Client: My target is a YhbY family RNA-binding protein from Gammaproteobacteria: MNLTEKHKKQLRKLGHSLKPVVIIAGQGLKETVIDATNEALDAHELIKIRLRAGDRDERKQILESLTEQTAATLVGQIGFTALLFRRNRKKPKIDFAKRS

The starting binder is an antibody Fv: VH: EVKLHQSGAELVNPGASVKISCKAPGYTNTLIAFEWVKQRPGHGLEWIGEIYQGYGTTNYNEKFKDKATFTADTSSNTAYMQLSSLTSDDSAVYYCAKGAKYYWGQGTTVTVSS VL: DIELTQSPSSMYASLGERVTITCKASQDISSYFNWFQQKPGKSPKTLIYHSDYLMDGVPSRFSGSGSGQDYSLIISSLEFEDMGIYYCLQRRRSSATFGGGTKLELK

The two are predicted to dock like this:
């Protein structure tokens, strides 16, 4: 899904107060982490991830692998947290048209 | 860039080993797997396995666990597959691919002489 | 071990026709699923990843659908360049399985 910069800004605003629902520890991306991320994206579309691994470059590599495997979009990252978005085409949750 | 480059064709004797390389220039992420796939002439695709070089993790299709061995050189973004104890059944085109999206290499033909 | 049953194994279709190819998994694979096209003498090419996401440069007449165990590749209006063999792949549980392939030939 291709998100506009306007939509990404809206998602970052919505995501600011979210609690992390997936935590990625030092052993990286096991399949259980991928499964949990997919389930959370299906349930919420917009989720917050907390990374407990490595330096900045390692965190970037983890997020690239995660988003590739889940087909999610990285919409924001600050330090050890990241916001991921994936549209649930069967049951959309977030309405862009009404609340900018 | 998404182009993977594999080593050239091999003509080998039965019982020998061969090592196929797969380079992924510009793909520096070691947490994205290299995939290996076999295709015999006139047949479908068979998954051989994968390697995550940054984690040191390998996953093999059970059918190939005694046939194939994966290694990688992180500094050159190159994955390797060694095939051992070659027989005529190992004559095939071998593909590498990278990532869950499967960016494919061009294939390496291995021919085991009778 | 997750099995994929791909159907049909071969088919003929006319230009402009809607084509549907299906894969059924032996257990839930939760959209860990790709579609590929292979032309004679060429490497496979990824068309669709994660069940319904189109790869860049793939024509919009291609689409994917499905979830759980049942997945489909759809070509909305067949073109001559679409002839070839199509394969599905499941990639769940640190393993992968290809479907048996579908040879698509022009009628």
């Amino acid at each position: 899904m291709n998100l506009t910069e306007k939509h990404k800004k809206q998602l970052r605003k919505l995501g600011h107060s979210l609690k992390p629902v997936v935590i990625i520890a030092g052993q990286g991306l096991k399949e259980t982490v991928i499964d949990a991320t997919n389930e959370a994206l299906d349930a919420h579309e917009l989720i917050k991830i907390r990374l407990r691994a490595g330096d900045r470059d390692e965190r970037k590599q983890i997020l690239e692998s995660l988003t590739e495997q889940t087909a999610a979009t990285l919409v924001g990252q600050i330090g050890f947290t990241a916001l991921l978005f994936r549209r649930n085409r069967k049951k959309p949750k977030i309405d862009f048209a009404k609340r900018s | 860039e998404v182009k993977l480059h594999q080593s050239g064709a091999e003509l080998v004797n039965p019982g020998a080993s061969v090592k196929i390389s797969c380079k992924a220039p510009g793909y520096t992420n070691t947490l994205i797997a290299f995939e290996w796939v076999k295709q015999r002439p006139g047949h479908g695709l068979e998954w051989i396995g994968e390697i995550y070089q940054g984690y040191g993790t390998t996953n093999y299709n059970e059918k190939f666990k005694d046939k194939a061995t994966f290694t990688a050189d992180t500094s050159s973004n190159t994955a390797y597959m060694q095939l051992s104890s070659l027989t005529s059944d190992d004559s095939a085109v071998y593909y590498c691919a990278k990532g869950a999206k499967y960016y494919w290499g061009q294939g390496t033909t291995v021919t085991v002489s009778s | 071990d997750i099995e994929l049953t791909q159907s049909p194994s071969s088919m003929y279709a006319s230009l402009g026709e809607r084509v549907t190819i299906t894969c059924k998994a032996s257990q839930d694979i939760s959209s860990y699923f790709n579609w590929f096209q292979q032309k004679p003498g060429k490497s496979p090419k990824t068309l669709i990843y994660h069940s319904d996401y189109l790869m860049d440069g793939v024509p919009s007449r291609f689409s994917g659908s499905g979830s759980g165990q049942d997945y489909s590749l759809i070509i909305s209006s067949l073109e001559f360049e679409d002839m070839g063999i199509y394969y599905c792949l499941q990639r769940r549980r640190s393993s992968a399985t290809f479907g048996g392939g579908t040879k698509l030939e022009l009628k």

With each chain numbered sequentially, how does it sit?

Consultant: Heavy-chain CDR-H1 lies along the target helix bearing Gln61, Glu64 and Ser65, and CDR-H3 meets its Glu68 and Gln69. Light-chain Tyr32, Arg92 and Arg93 face another target helix, from Glu31 to Asn38, while CDR-L2 covers target Ala71, Arg86 and Arg89. All structures and outcomes here are computed, not measured.

Client: What does the first step, heavy-chain Ala100Ser/light-chain Tyr49Ser, do?

Consultant: It is predicted to be deleterious. Heavy-chain Ser100 adds hydrogen bonds to target Glu68 but stops packing against Gln69, and light-chain Ser49 loses the ring's contact with target Ala71. The new polar contacts may not repay the lost packing.

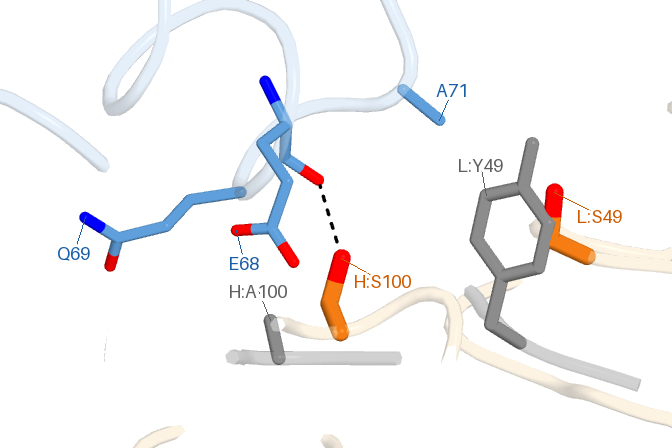
Heavy-chain Ala100Ser/light-chain Tyr49Ser, with old side chains gray, new ones orange, and target Glu68, Gln69 and Ala71 blue. Throughout, dashed lines are the polar contacts of just the one model drawn; some don't hold up in repeat predictions, and the text doesn't count them.

Client: And light-chain Tyr53Trp/Arg92Ser?

Consultant: Computed binding goes down. The binder shifts, with Trp53 meeting target Met1 and Asn2 instead of Ala71, Arg86 and Arg89. Uncharged Ser92 gives up the salt bridge to target Asp35.

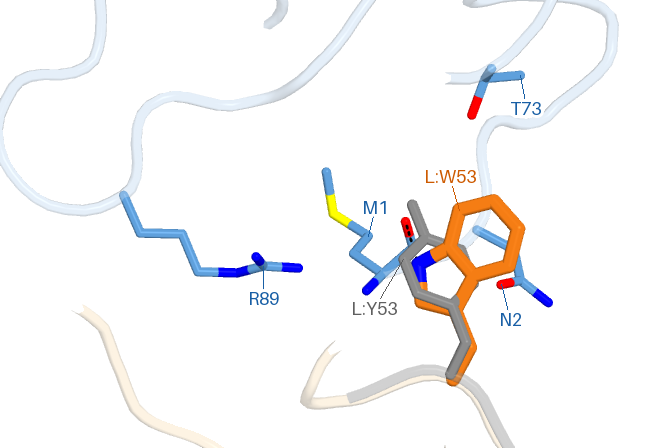
Light-chain Tyr53Trp near target Met1, Asn2, Thr73 and Arg89, with the old binder overlaid on the new pose.

Client: What about heavy-chain Leu31Tyr/light-chain Tyr53Asn?

Consultant: Predicted affinity increases, making this the baseline. Heavy-chain Tyr31 keeps leucine's contacts with target Gln61, Ile62 and Ser65, and also packs against and hydrogen-bonds to Glu58. Light-chain Asn53 only grazes the patch that tyrosine covered. The longer reach of Tyr31 is the likelier benefit, though neither mutation is isolated.

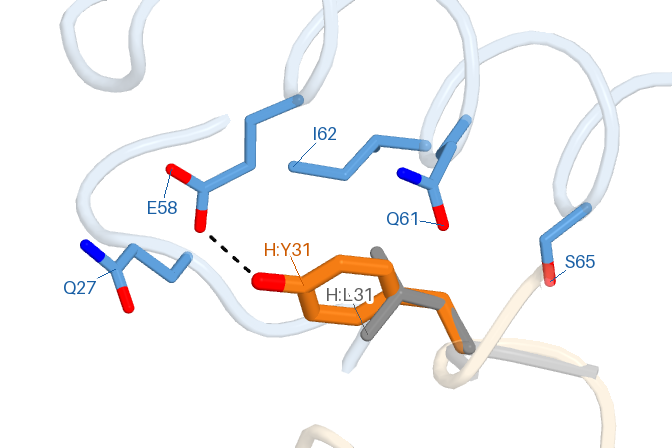
Heavy-chain Leu31Tyr with target Gln27, Glu58, Gln61, Ile62 and Ser65.

Client: How does heavy-chain Asn29Asp/light-chain Tyr32Lys fare?

Consultant: The predicted effect is strongly negative, and no reliable pose emerges. In the baseline, heavy-chain Asn29 hydrogen-bonds to target Glu64, which aspartate might repel. Lysine also removes the light-chain ring lying against target Ile34 and Asp35.

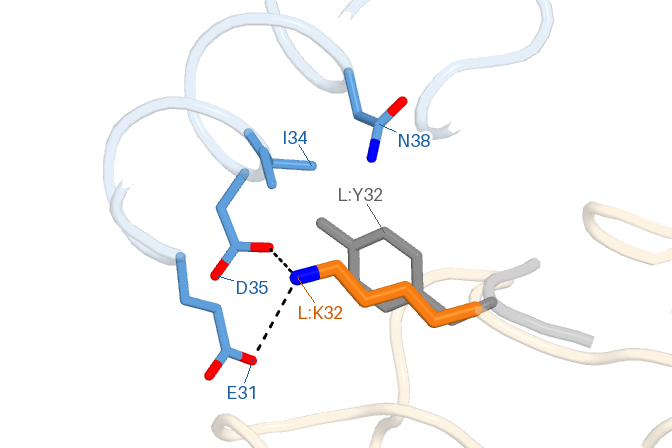
Light-chain Tyr32Lys with target Glu31, Ile34, Asp35 and Asn38.

Client: And light-chain Tyr32Asp/Arg93Leu?

Consultant: That is predicted to be neutral, so the baseline stays. Asp32 loses tyrosine's contacts with target Ile34, Asp35 and Asn38. Leu93 trades a backbone hydrogen bond to target Glu31 for packing against Lys30 and Glu31, which may compensate.

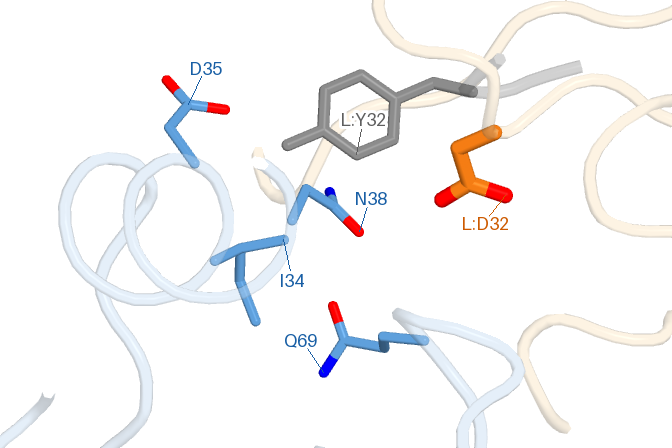
Light-chain Tyr32Asp with target Ile34, Asp35, Asn38 and Gln69.

Client: What comes of heavy-chain Thr30Ile/light-chain Asn53Tyr?

Consultant: Computed binding goes up, and both mutations enter the baseline. Restored light-chain Tyr53 again covers target Ala71, Arg86 and Arg89, plausibly because a flat ring sits well against arginine side chains. Heavy-chain Ile30 simply keeps the backbone hydrogen bond to target Gln61, so its share is unclear.

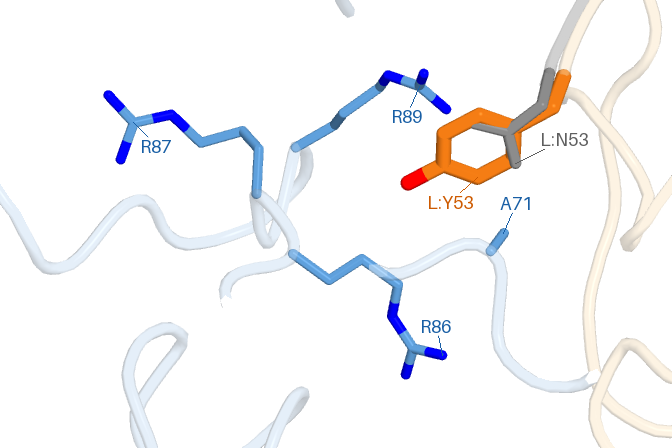
Light-chain Asn53Tyr with target Ala71, Arg86, Arg87 and Arg89.

Client: Next, heavy-chain Tyr27Leu/Asn29Arg?

Consultant: It is predicted to be very harmful, and the binder cannot be placed with confidence. Baseline Tyr27 hydrogen-bonds to target Glu68, and baseline Asn29 to target Gln61 and Glu64. Leucine lacks the hydroxyl, and arginine may be too long despite its complementary charge.

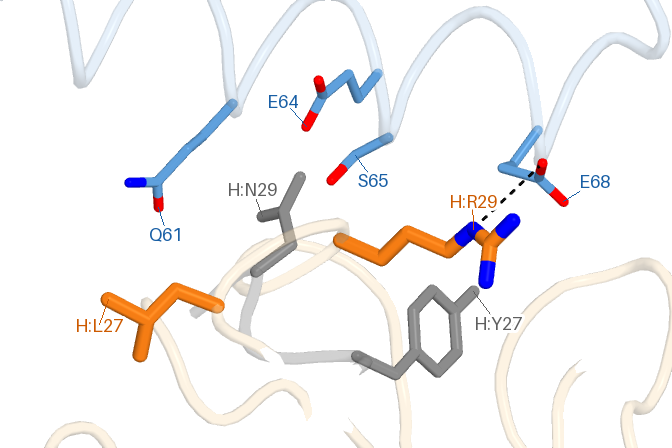
Heavy-chain Tyr27Leu/Asn29Arg with target Gln61, Glu64, Ser65 and Glu68.

Client: What about heavy-chain Tyr31Phe/light-chain Tyr53Trp?

Consultant: Predicted affinity decreases sharply. Heavy-chain Phe31 preserves the packing but has no hydroxyl for target Glu58, while the bulkier light-chain Trp53 exchanges target Arg89 for Met1. Either loss could matter.

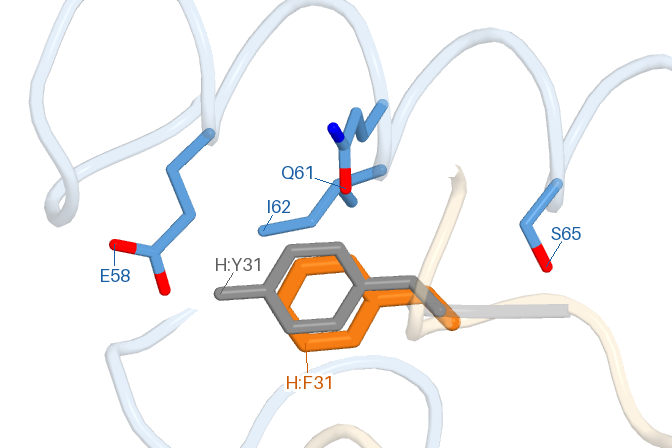
Heavy-chain Tyr31Phe with target Glu58, Gln61, Ile62 and Ser65.

Client: And heavy-chain Tyr31Glu/light-chain Arg93His?

Consultant: Computed binding goes far down. The binder moves: heavy-chain Glu31 leaves the helix and merely brushes target Val21 and His44, and light-chain His93 loses touch with target Glu31. Repulsion between the new carboxylate and target Glu58 may contribute.

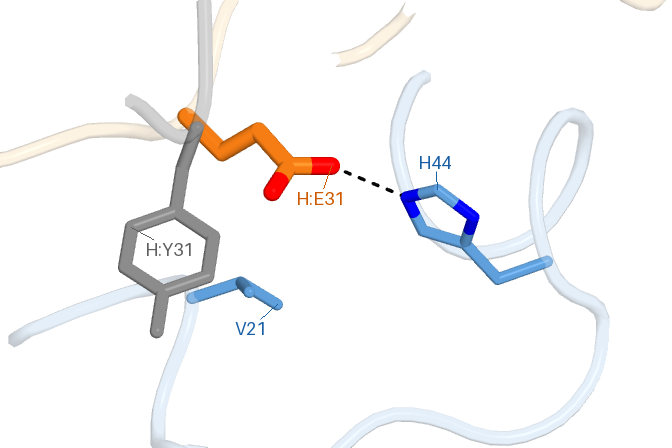
Heavy-chain Tyr31Glu near target Val21 and His44, with the old binder overlaid on the new pose.

Client: What does heavy-chain Ile32Pro do alone?

Consultant: It is predicted to be highly deleterious. Proline still rests against target Ser65, but neighboring heavy-chain Tyr31 loses its backbone hydrogen bond to that serine. Proline's constrained backbone probably distorts the loop.

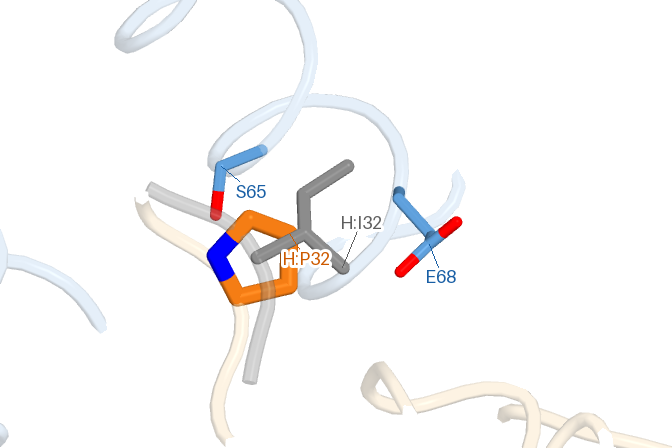
Heavy-chain Ile32Pro with target Ser65 and Glu68.

Client: How about light-chain His50Tyr/Arg93Lys?

Consultant: The predicted effect is strongly negative. Tyr50 retains target Ala71 and Arg86 but loses Thr70, and Lys93 lacks the backbone hydrogen bond to target Glu31. Heavy-chain packing against target Glu68 and Gln69 also suffers, suggesting that the pair disturbs the wider fit.

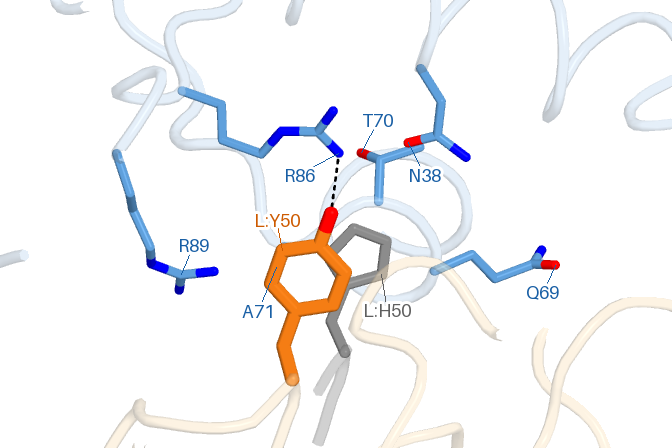
Light-chain His50Tyr with target Asn38, Gln69, Thr70, Ala71, Arg86 and Arg89.

Client: And heavy-chain Tyr31Ile/light-chain Ser94Asn?

Consultant: Predicted affinity decreases greatly, leaving no trustworthy pose to explain why. Short, branched isoleucine presumably cannot reach target Glu58 as tyrosine does, and asparagine might upset the backbone hydrogen bond from light-chain Ser94 to target Glu31.

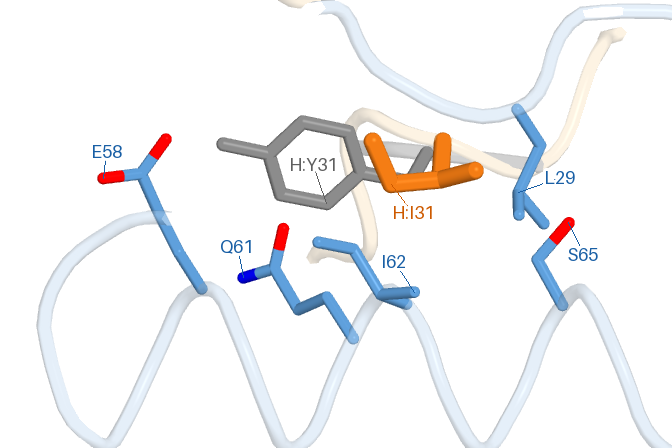
Heavy-chain Tyr31Ile with target Leu29, Glu58, Gln61, Ile62 and Ser65.

Client: What happens with light-chain Tyr32Trp?

Consultant: This step is predicted to be very harmful. Tryptophan lies against target Asn38, Gln69 and Thr70, abandoning Ile34 and tyrosine's hydrogen bonds. Binder packing at target Glu68, Gln69 and Ala71 is reduced too, so the larger ring may crowd the interface.

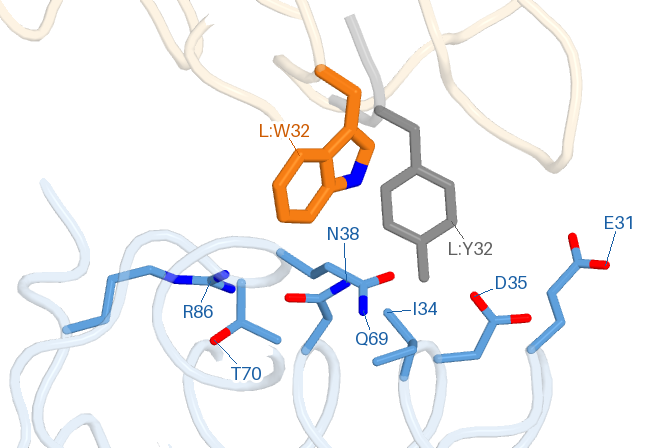
Light-chain Tyr32Trp with target residues including Ile34, Asp35, Asn38, Gln69 and Thr70.

Client: And heavy-chain Tyr31Leu/Tyr55Phe?

Consultant: Computed binding goes down steeply. Phe55 adds contact with target Leu29, but Leu31 no longer reaches target Glu58. Heavy-chain Tyr27 and Ile30 also lose their hydrogen bonds to that helix, suggesting that CDR-H1 is less well seated.

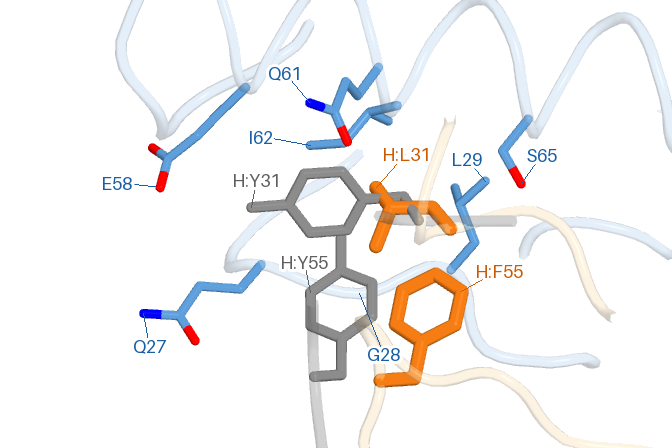
Heavy-chain Tyr31Leu/Tyr55Phe with target residues including Gly28, Leu29, Glu58, Gln61 and Ile62.

Client: What about light-chain Arg93Tyr?

Consultant: It is predicted to be harmless but no improvement, and is not kept. Packing against target Glu31 goes, while the hydrogen bond to it survives. That bond uses the binder's backbone, which may explain the tolerance.

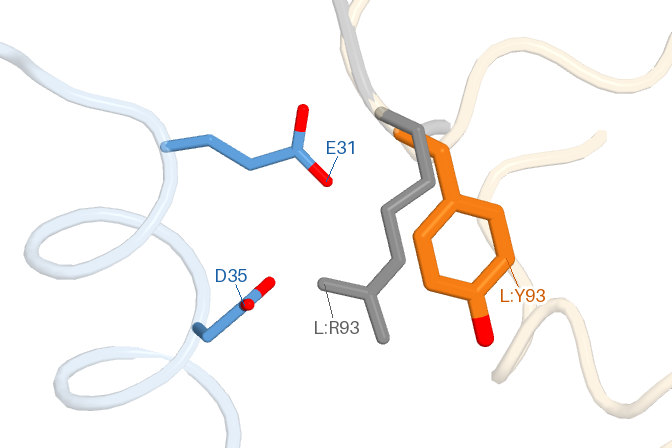
Light-chain Arg93Tyr with target Glu31 and Asp35.

Client: How does heavy-chain Lys101His do?

Consultant: Predicted affinity decreases markedly. Lysine lies against target Glu68, whereas the shorter, mostly uncharged histidine hardly reaches it, so length or charge probably matters. Light-chain Arg93 and Ser94 also lose their backbone hydrogen bonds to target Glu31.

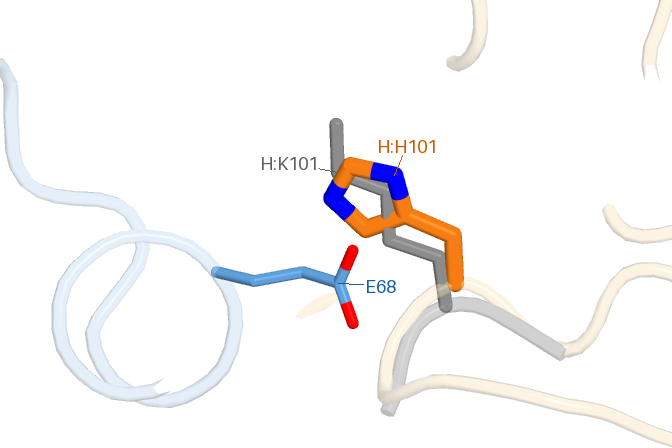
Heavy-chain Lys101His with target Glu68.

Client: And light-chain Tyr32Phe?

Consultant: It is predicted to be beneficial and joins the baseline. Phenylalanine gives up the hydrogen bonds to target Asp35 and Asn38 but packs against Ile34 and Asn38. Light-chain Ser30 and His50 now hydrogen-bond to target Asn38, so removing the hydroxyl may free that residue for other partners.

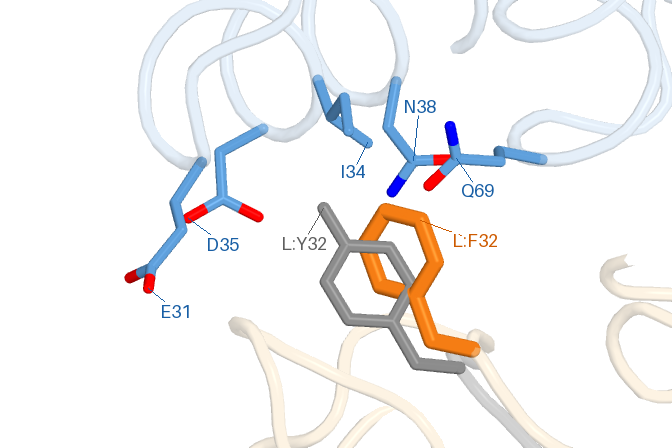
Light-chain Tyr32Phe with target Glu31, Ile34, Asp35, Asn38 and Gln69.

Client: Which design comes out best overall?

Consultant: The one carrying heavy-chain Thr30Ile/Leu31Tyr and light-chain Tyr32Phe. Its predicted binding is far better than the starting design's, and its interface is modelled with confidence: VH: EVKLHQSGAELVNPGASVKISCKAPGYTNIYIAFEWVKQRPGHGLEWIGEIYQGYGTTNYNEKFKDKATFTADTSSNTAYMQLSSLTSDDSAVYYCAKGAKYYWGQGTTVTVSS VL: DIELTQSPSSMYASLGERVTITCKASQDISSFFNWFQQKPGKSPKTLIYHSDYLMDGVPSRFSGSGSGQDYSLIISSLEFEDMGIYYCLQRRRSSATFGGGTKLELK

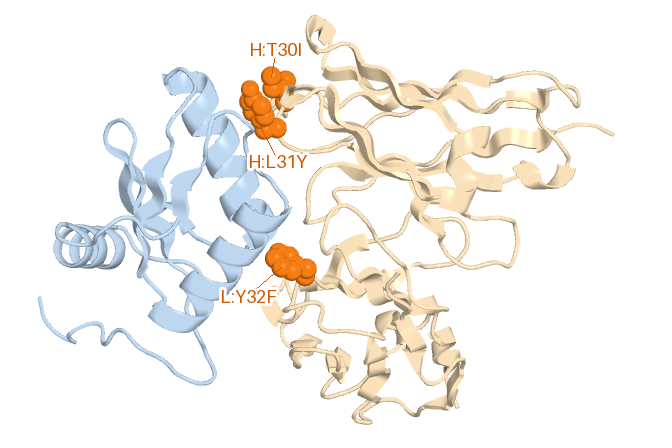
The final complex, with the target pale blue, the binder pale orange and side chains differing from the start as orange spheres.

Client: So what does this target want from a binder?

Consultant: Along the target's acidic helix, the predictions favor hydrogen-bond donors with suitable reach: heavy-chain Tyr31, Asn29 and Tyr27 for target Glu58, Glu64 and Glu68 respectively, with heavy-chain Lys101 also beside target Glu68. On the light-chain side they favor Phe32 against target Ile34 and Asn38, Tyr49, His50 and Tyr53 around target Ala71, and Arg92 opposite target Asp35. Light-chain position 93 looks more forgiving. Many of these preferences rest on paired mutations and remain tentative.

The clearest things to avoid come from single mutations: proline at heavy-chain 32, histidine at heavy-chain 101 and tryptophan at light-chain 32. Paired steps also argue against acidic residues at heavy-chain 29 or 31, and against tryptophan at light-chain 53.